Researcher: The starting design is a nanobody against a DUF2281 domain-containing protein from Gammaproteobacteria.

Target sequence: MGVKSVSLQDKKSIIIDFLKKCNLYSDQKLLDYERRMNHASEHEGGELLQKKHDWTSYRDFNRYTIEELSGDELDDWL

Starting nanobody: QVQLVESGGGLVQAEGSLRLSCLVSGDTSGVRKTGWYRQAPGKQREFVARIGFLGVLKYADSVRGRFTISKDNSKKTLYLQMGSLQPEDTAVYYCRLISDGDYWGQGTQVTVSS

Co-folded model of the target and the binder:
């Protein structure tokens, strides 16, 4: 008859798994932009470089958030 | 590469205050954590305070309520404001920065007299 709740470790695992899956997609995007940059015109190359930077920033944010979740830094947020 | 230079250490009387600074030079674009550690003679280096990637502050229990970590990104400087100092706080204080690597400064001596 007790109330079931999600443990702190389960919350972390769920969010970490989600962020890892997001970064599988980020890695695919970065490979795509890298390949496209190899054949780009001067104007097209500038746009692709900005996109590559944006996806790199997103991937790094997810990686660093996973690192914080793996420790105790964000325990009070959950 | 990243270089860290601590300053602001010195001799201070018990119950006094001191502000340490850590000037960061080099590439800081990938910084995830910054913090302070200390090492008293004959003891292992111990955690004092840190700022995490998302800005959460953490303190060792022994300094909570007395010390305040902060940073000024425009000056590339990390600070440790130390109040209510006691002789047990006597140590070499080290600045630490975690990015692509794990970087330490050379340390600054803090000596608290009774």
């Amino acid at each position: 008859m007790g109330v079931k709740s999600v443990s702190l470790q389960d919350k972390k695992s769920i969010i970490i798994d989600f962020l890892k899956k997001c970064n599988l997609y980020s890695d695919q995007k970065l490979l795509d932009y890298e390949r496209r940059m190899n054949h780009a015109s001067e104007h097209e190359g500038g746009e692709l470089l900005q996109k590559k930077h944006d996806w790199t920033s997103y991937r790094d944010f997810n990686r660093y958030t996973i690192e914080e979740l793996s420790g105790d830094e964000l325990d009070d947020w959950l | 590469q990243v270089q860290l230079v601590e300053s602001g250490g010195g001799l201070v009387q018990a119950e006094g205050s001191l502000r340490l600074s850590c000037l960061v030079s080099g590439d800081t674009s990938g910084v995830r954590k910054t913090g302070w550690y200390r090492q008293a003679p004959g003891k292992q280096r111990e955690f004092v305070a840190r700022i995490g990637f998302l800005g959460v502050l953490k303190y060792a229990d022994s300094v909570r309520g007395r010390f305040t970590i902060s940073k000024d990104n425009s000056k590339k400087t990390l600070y440790l404001q130390m109040g209510s100092l006691q002789p047990e706080d006597t140590a070499v204080y080290y600045c630490r920065l975690i990015s692509d690597g794990d970087y330490w400064g050379q340390g600054t001596q803090v000596t608290v007299s009774s």

How does it sit on the target?

Modeller: All structures and binding effects here come from prediction rather than measurement. Numbering runs sequentially along each chain, not by an antibody scheme.

The nanobody meets a helical surface that is part acidic, part hydrophobic. In CDR1, Arg32 lies against target Tyr64 and forms a salt bridge with Glu67, while Lys33 pairs with target Glu68 and Glu73. In CDR2, Arg50 pairs with target Asp72 and Glu73, and Lys58 hydrogen-bonds to the backbone of Asp72. The binder's Phe53, Leu54 and Val56 together cover target Phe61, Tyr64, Leu74 and Trp77. Each variant is compared with the parent sequence, meaning the best design so far.

Researcher: Is the nanobody a worse binder after Lys33→Glu?

Modeller: Yes, it is predicted to bind worse. The lysine bridges target Glu68 and Glu73, and glutamate puts a negative charge beside both, which probably repels them. The variant has no reliable placement on the target.

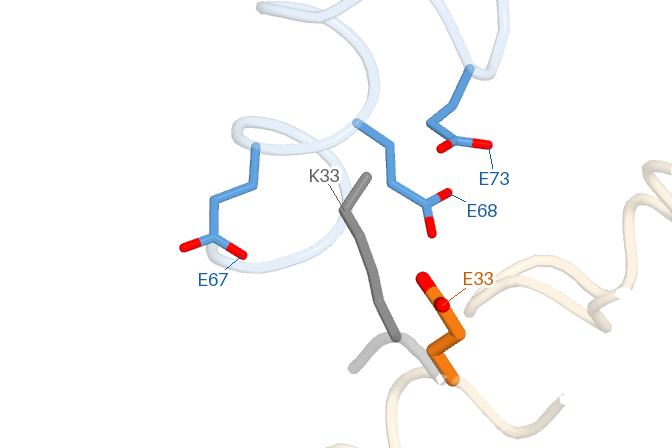
Lys33→Glu, with the old side chain in gray, the new one in orange, and target Glu67, Glu68 and Glu73 in blue. Throughout, dashed lines are the polar contacts of just the one model drawn; the text goes by what most predictions agree on, which may be fewer bonds.

Researcher: Does Lys33→Pro + Gly52→Asn sacrifice binding strength?

Modeller: Yes, predicted strength falls sharply. Proline cannot make the lysine's salt bridges and restricts the backbone, while asparagine adds bulk where Gly52 only grazes target Glu68 and Glu73. No dependable pose emerges, and this variant cannot divide the blame between the swaps.

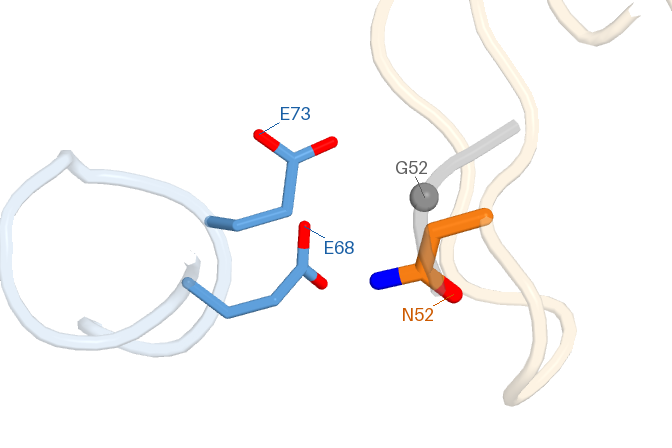
Gly52→Asn near target Glu68 and Glu73, with the variant laid onto the parent's pose.

Researcher: Would Gly30→Phe + Gly52→Asn be preferred over the parent sequence for engaging the target?

Modeller: No, neither is predicted to bind better. Gly30 in CDR1 has no steady contact, whereas phenylalanine reaches target Asp60, Phe61 and Tyr64. Asn52 makes as little contact as the glycine. Elsewhere, binder Arg50 loses its bridge to Asp72 and its packing on Glu73, and binder Phe53 loses its backbone hydrogen bond to Glu68. Gains and losses may cancel, and the parent sequence stays.

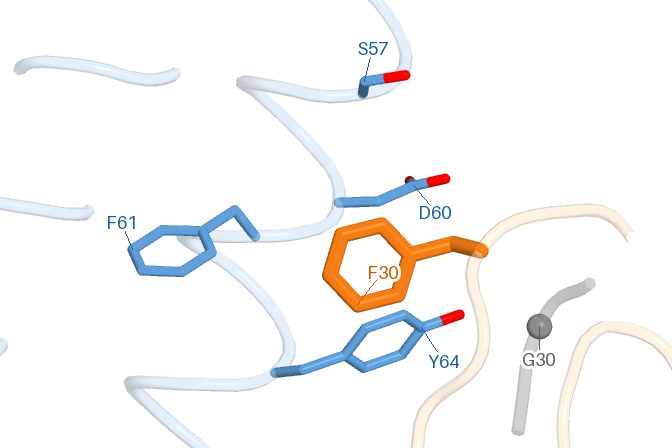
Gly30→Phe with target Ser57, Asp60, Phe61 and Tyr64.

Researcher: Does Lys33→Ser strengthen or weaken the complex?

Modeller: It weakens the modelled complex and leaves the pose uncertain. Serine is short and neutral, so it cannot replace the bridges to target Glu68 and Glu73. This suggests that losing the lysine is costly even without adding a repelling charge.

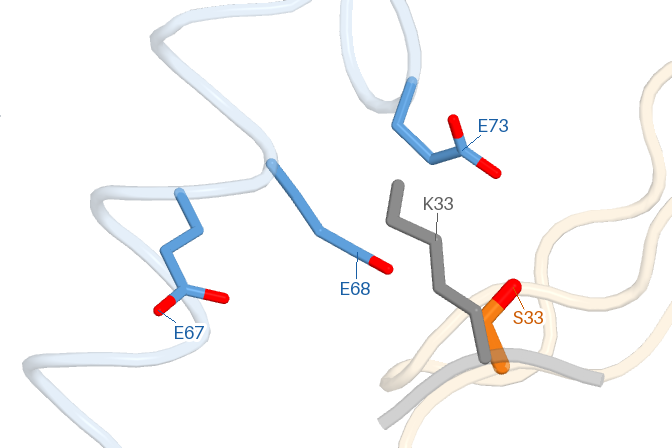
Lys33→Ser with target Glu67, Glu68 and Glu73.

Researcher: Does Phe53→Trp disrupt association with the target?

Modeller: No, predicted association is essentially unaffected. Like phenylalanine, tryptophan rests against target Phe61, Tyr64 and Glu68 and keeps the backbone hydrogen bond to Glu68. The larger ring seems to fit without finding a new partner, and it is not carried forward.

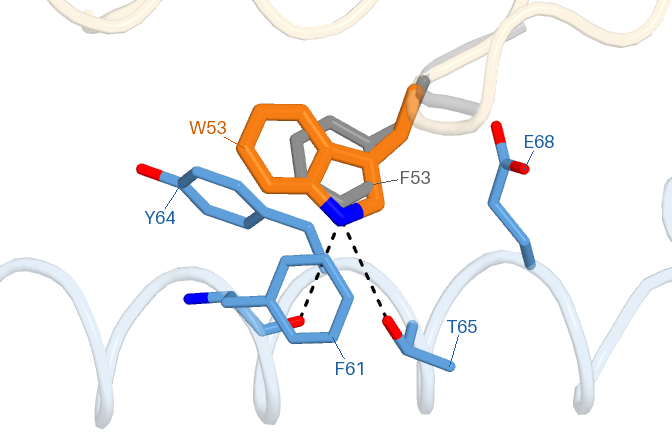
Phe53→Trp with target Phe61, Tyr64, Thr65 and Glu68.

Researcher: Is Phe53→Leu + Leu54→Thr a worse binder than the parent sequence?

Modeller: Yes, it is expected to bind far worse. In the parent, these neighbours cover target Phe61, Tyr64, Leu74 and Trp77. Both replacements are smaller and threonine is more polar, so poorer coverage of that patch is plausible. There is no trustworthy pose to confirm this, and neither swap is isolated.

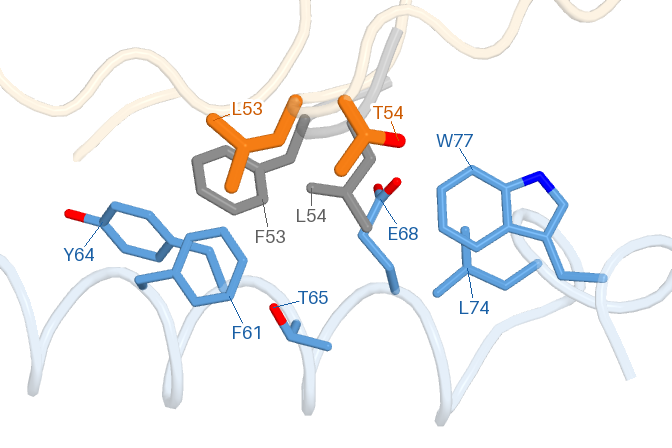
Phe53→Leu + Leu54→Thr laid onto the parent's pose, with target Phe61, Tyr64, Leu74 and Trp77.

Researcher: Does Arg32→Glu cost binding strength?

Modeller: Yes, computed strength drops, and the placement becomes unclear. Arginine lies along target Tyr64 and pairs with Glu67. Glutamate is shorter and would likely turn that attraction into repulsion.

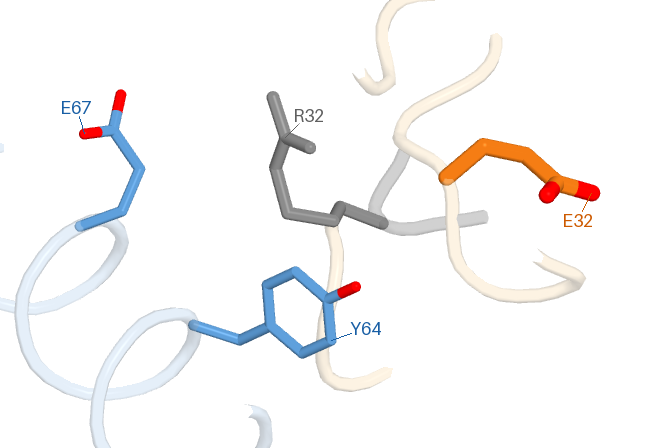
Arg32→Glu with target Tyr64 and Glu67.

Researcher: Would Gly52→Asp be preferred over the parent sequence?

Modeller: No, the parent is predicted to bind far better. Gly52 sits at the edge of target Glu68 and Glu73. The similarly sized asparagine is tolerated, at least alongside Gly30→Phe, so aspartate's negative charge is the likelier problem, though no firm pose shows it.

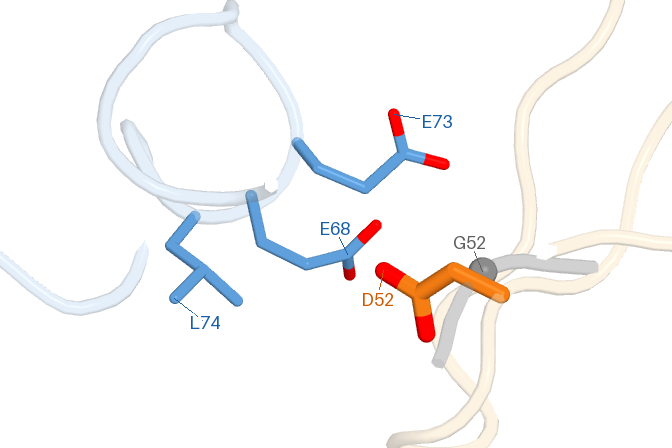
Gly52→Asp laid onto the parent's pose, with target Glu68, Glu73 and Leu74.

Researcher: Does Arg32→Thr make the complex stronger or weaker?

Modeller: Weaker, in the prediction, with no settled pose. Threonine has neither the charge to pair with target Glu67 nor arginine's reach along Tyr64. As at binder position 33, both neutral and acidic replacements fall short, which points to a useful role for the long, positive side chain.

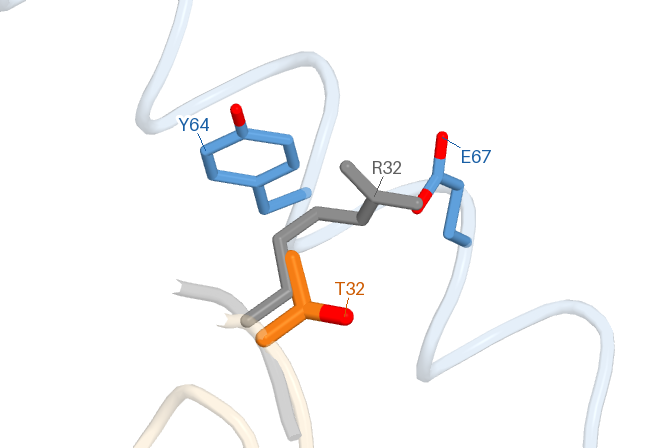
Arg32→Thr with target Tyr64 and Glu67.

Researcher: Does Leu54→Tyr disrupt the association?

Modeller: No, it promotes the predicted association. Tyrosine keeps leucine's contacts with target Phe61, Leu74 and Trp77, and adds packing and a hydrogen bond with Thr65. A ring tipped with a hydroxyl appears to suit a hydrophobic patch with a polar residue beside it. This variant becomes the parent sequence.

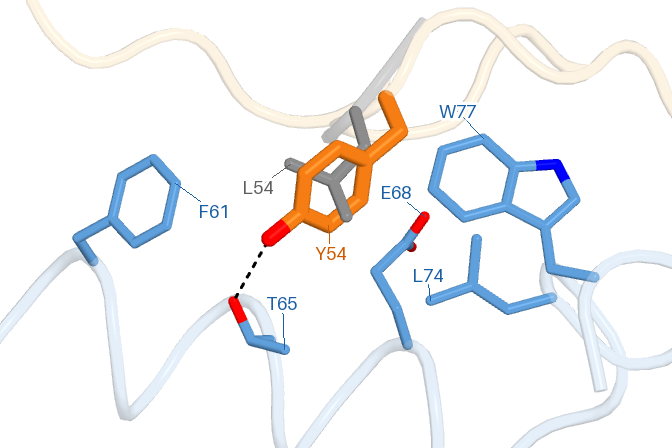
Leu54→Tyr with target Phe61, Thr65, Leu74 and Trp77.

Researcher: Is the nanobody a worse binder after Phe53→Lys + Val56→Arg?

Modeller: No, it is predicted to bind better, in a shifted pose. Val56 touches only target Trp77, whereas arginine lies across Phe61, Leu74 and Trp77, hydrogen-bonds to Thr65 and forms a salt bridge with Glu68. Lys53 gives up phenylalanine's contacts with target Phe61 and Glu68, but stays against Tyr64 and makes a backbone hydrogen bond to it.

The neighbours adjust too. Binder Tyr54 trades target Thr65 for Tyr64, Arg32 gains a backbone hydrogen bond to that same tyrosine, and Lys33 loses its bridge to target Glu68. Binder Asp61 also comes close to the like-charged target Asp76. Arginine's long chain and charged tip plausibly suit this mixed surface, but neither swap can take the credit alone. Both are carried forward.

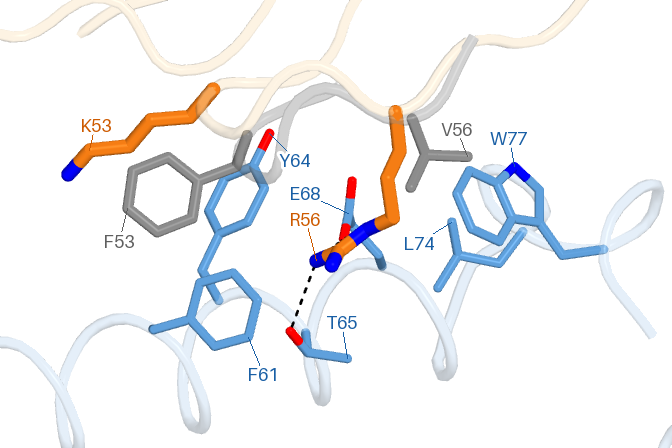
Phe53→Lys + Val56→Arg, with the old binder laid onto the new pose, beside target Phe61, Tyr64, Thr65, Glu68, Leu74 and Trp77.

Researcher: Does Gly52→Trp sacrifice binding strength?

Modeller: Yes, the predicted loss is large. Gly52 now just brushes target Tyr64 and Glu68. Tryptophan may crowd that spot or distort CDR2, although the variant cannot be placed well enough to tell.

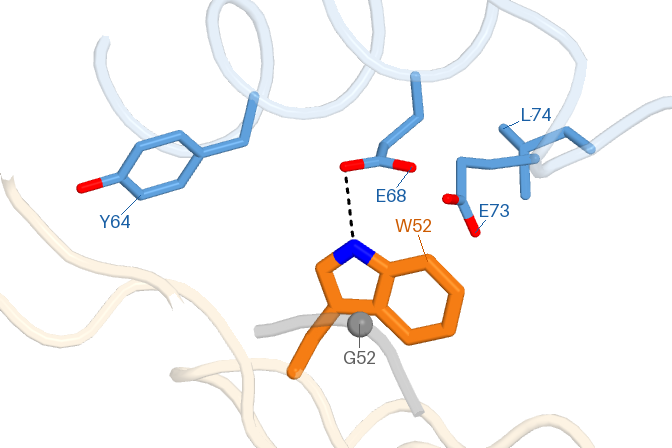
Gly52→Trp with target Tyr64, Glu68, Glu73 and Leu74.

Researcher: Would Arg50→Tyr be preferred over the parent sequence?

Modeller: Yes, it is predicted to bind far better. Tyrosine gives up arginine's salt bridges to target Asp72 and Glu73, stays against Glu73, and hydrogen-bonds to Tyr64 and Glu68. Binder Lys58 exchanges its packing on Asp72 for a salt bridge, and binder Asp61 no longer sits close to target Asp76. Even on an acidic surface, well-placed hydrogen bonds can apparently outweigh a positive charge, perhaps helped by a neighbour taking over one pairing. Tyr50 joins the parent sequence.

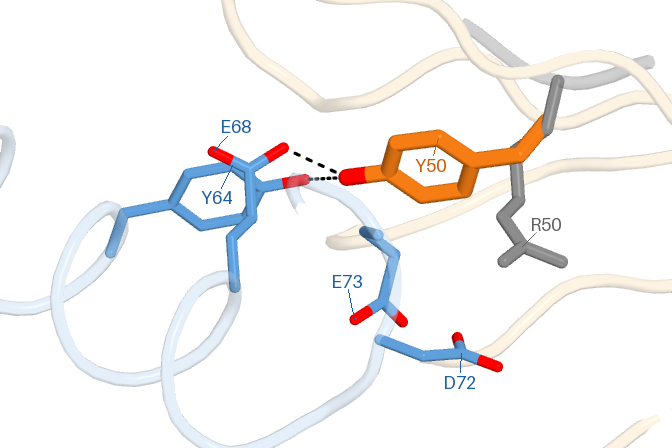
Arg50→Tyr with target Tyr64, Glu68, Asp72 and Glu73.

Researcher: Does Lys33→Leu + Tyr50→Trp strengthen or weaken the complex?

Modeller: It greatly weakens the computed complex. Leucine cannot keep Lys33's remaining bridge to target Glu73, and the bulkier tryptophan lacks tyrosine's hydroxyl for bonding to target Tyr64 and Glu68. Either or both could be responsible, and the new contacts are unresolved.

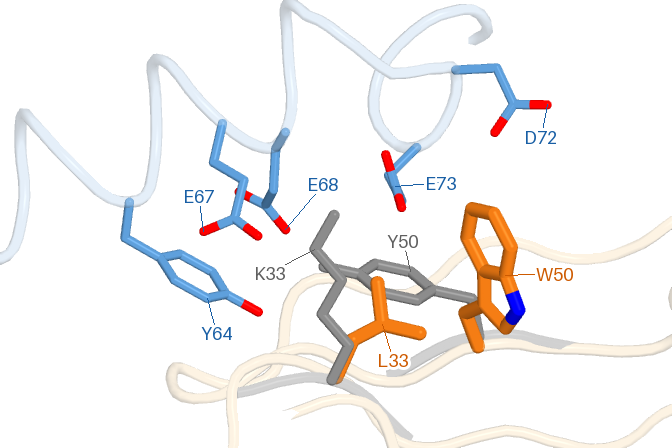
Lys33→Leu + Tyr50→Trp laid onto the parent's pose, with target Tyr64, Glu67, Glu68, Asp72 and Glu73.

Researcher: Does Tyr50→Leu + Gly52→Ala disrupt association with the target?

Modeller: Yes, predicted association is severely disrupted, with no convincing pose. Leucine's side chain cannot reproduce Tyr50's hydrogen bonds to target Tyr64 and Glu68, and alanine adds a methyl group near those same residues. Lost bonds and crowding are both possible causes.

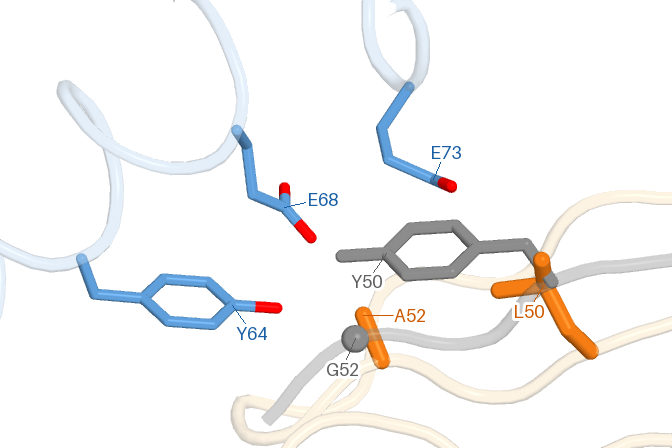
Tyr50→Leu + Gly52→Ala with target Tyr64, Glu68 and Glu73.

Researcher: Is Tyr54→Asp a worse binder than the parent sequence?

Modeller: Yes, it is expected to bind much worse, and its placement is uncertain. Tyr54 rests against the rings of target Phe61 and Tyr64. A small, charged aspartate probably covers them poorly, and it brings negative charge to an already acidic site.

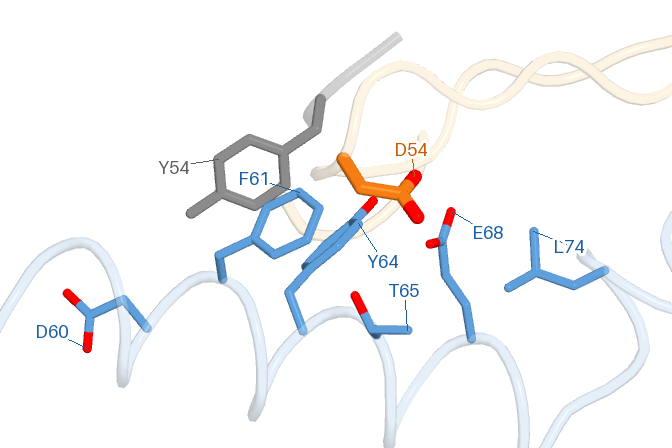
Tyr54→Asp laid onto the parent's pose, with target Asp60, Phe61, Tyr64 and Glu68.

Researcher: Does Arg56→Glu give up binding strength?

Modeller: Yes, modelled strength drops steeply, and no reliable pose remains. Arg56 ties together target Phe61, Leu74, Trp77, Thr65 and Glu68. Glutamate would likely repel Glu68 and offer less surface to the hydrophobic residues.

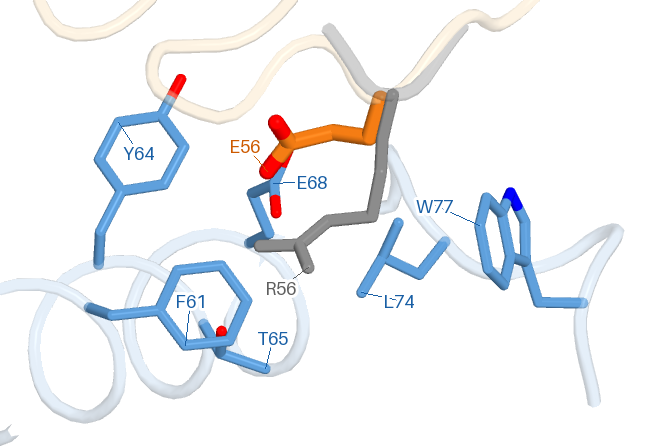
Arg56→Glu laid onto the parent's pose, with target Phe61, Thr65, Glu68, Leu74 and Trp77.

Researcher: Would Lys58→Arg be preferred for engaging the target?

Modeller: No, the parent sequence is predicted to bind better. Arginine keeps the salt bridge to target Asp72, the hydrogen bond to its backbone and the contact with Glu73, and adds packing against Asp72 and Asp76. These contacts do not explain the loss.

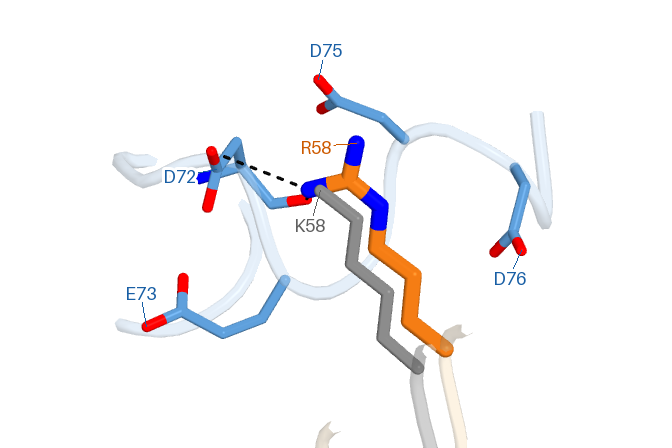
Lys58→Arg with target Asp72, Glu73, Asp75 and Asp76.

Researcher: Which design comes out best overall?

Modeller: The one carrying Arg50→Tyr + Phe53→Lys + Leu54→Tyr + Val56→Arg, all in CDR2. It is predicted to bind far better than the starting design, with a confidently modelled interface.

Final sequence: QVQLVESGGGLVQAEGSLRLSCLVSGDTSGVRKTGWYRQAPGKQREFVAYIGKYGRLKYADSVRGRFTISKDNSKKTLYLQMGSLQPEDTAVYYCRLISDGDYWGQGTQVTVSS

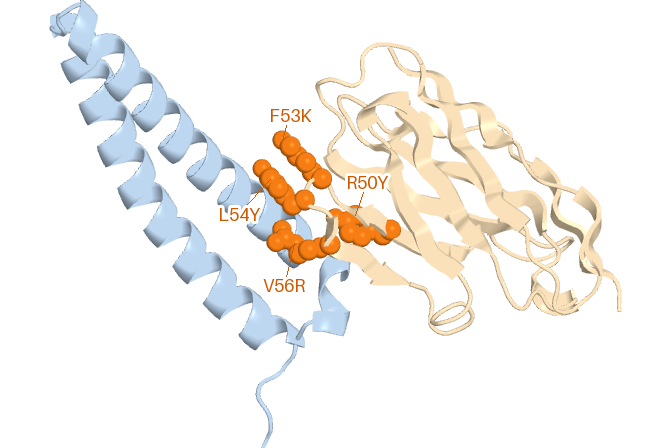
The whole final complex, with the target in pale blue, the binder in pale orange, and side chains that differ from the start as orange spheres.

Researcher: What does this target want from a binder?

Modeller: The predictions favor long, positive side chains facing its acids: binder Arg32 at target Glu67, Lys33 at Glu73, and Lys58 at Asp72. The binder's framework Arg64 also pairs with target Asp76, though no swap probes it.

Within CDR2, they favor side chains that combine packing with polar groups. Tyr50 hydrogen-bonds to target Tyr64 and Glu68, and Tyr54 covers target Phe61 and Tyr64. Arg56 spans the target's hydrophobic patch while reaching Thr65 and Glu68, and Lys53, introduced with it, lies against target Tyr64.

They disfavor acidic residues at binder positions 32, 33, 52, 54 and 56, and short neutral ones at 32 and 33. Position 52 is safest as glycine, although asparagine is tolerated in one pairing. Charge alone is an incomplete guide, since predicted binding is better with tyrosine than arginine at position 50, and with lysine than arginine at position 58.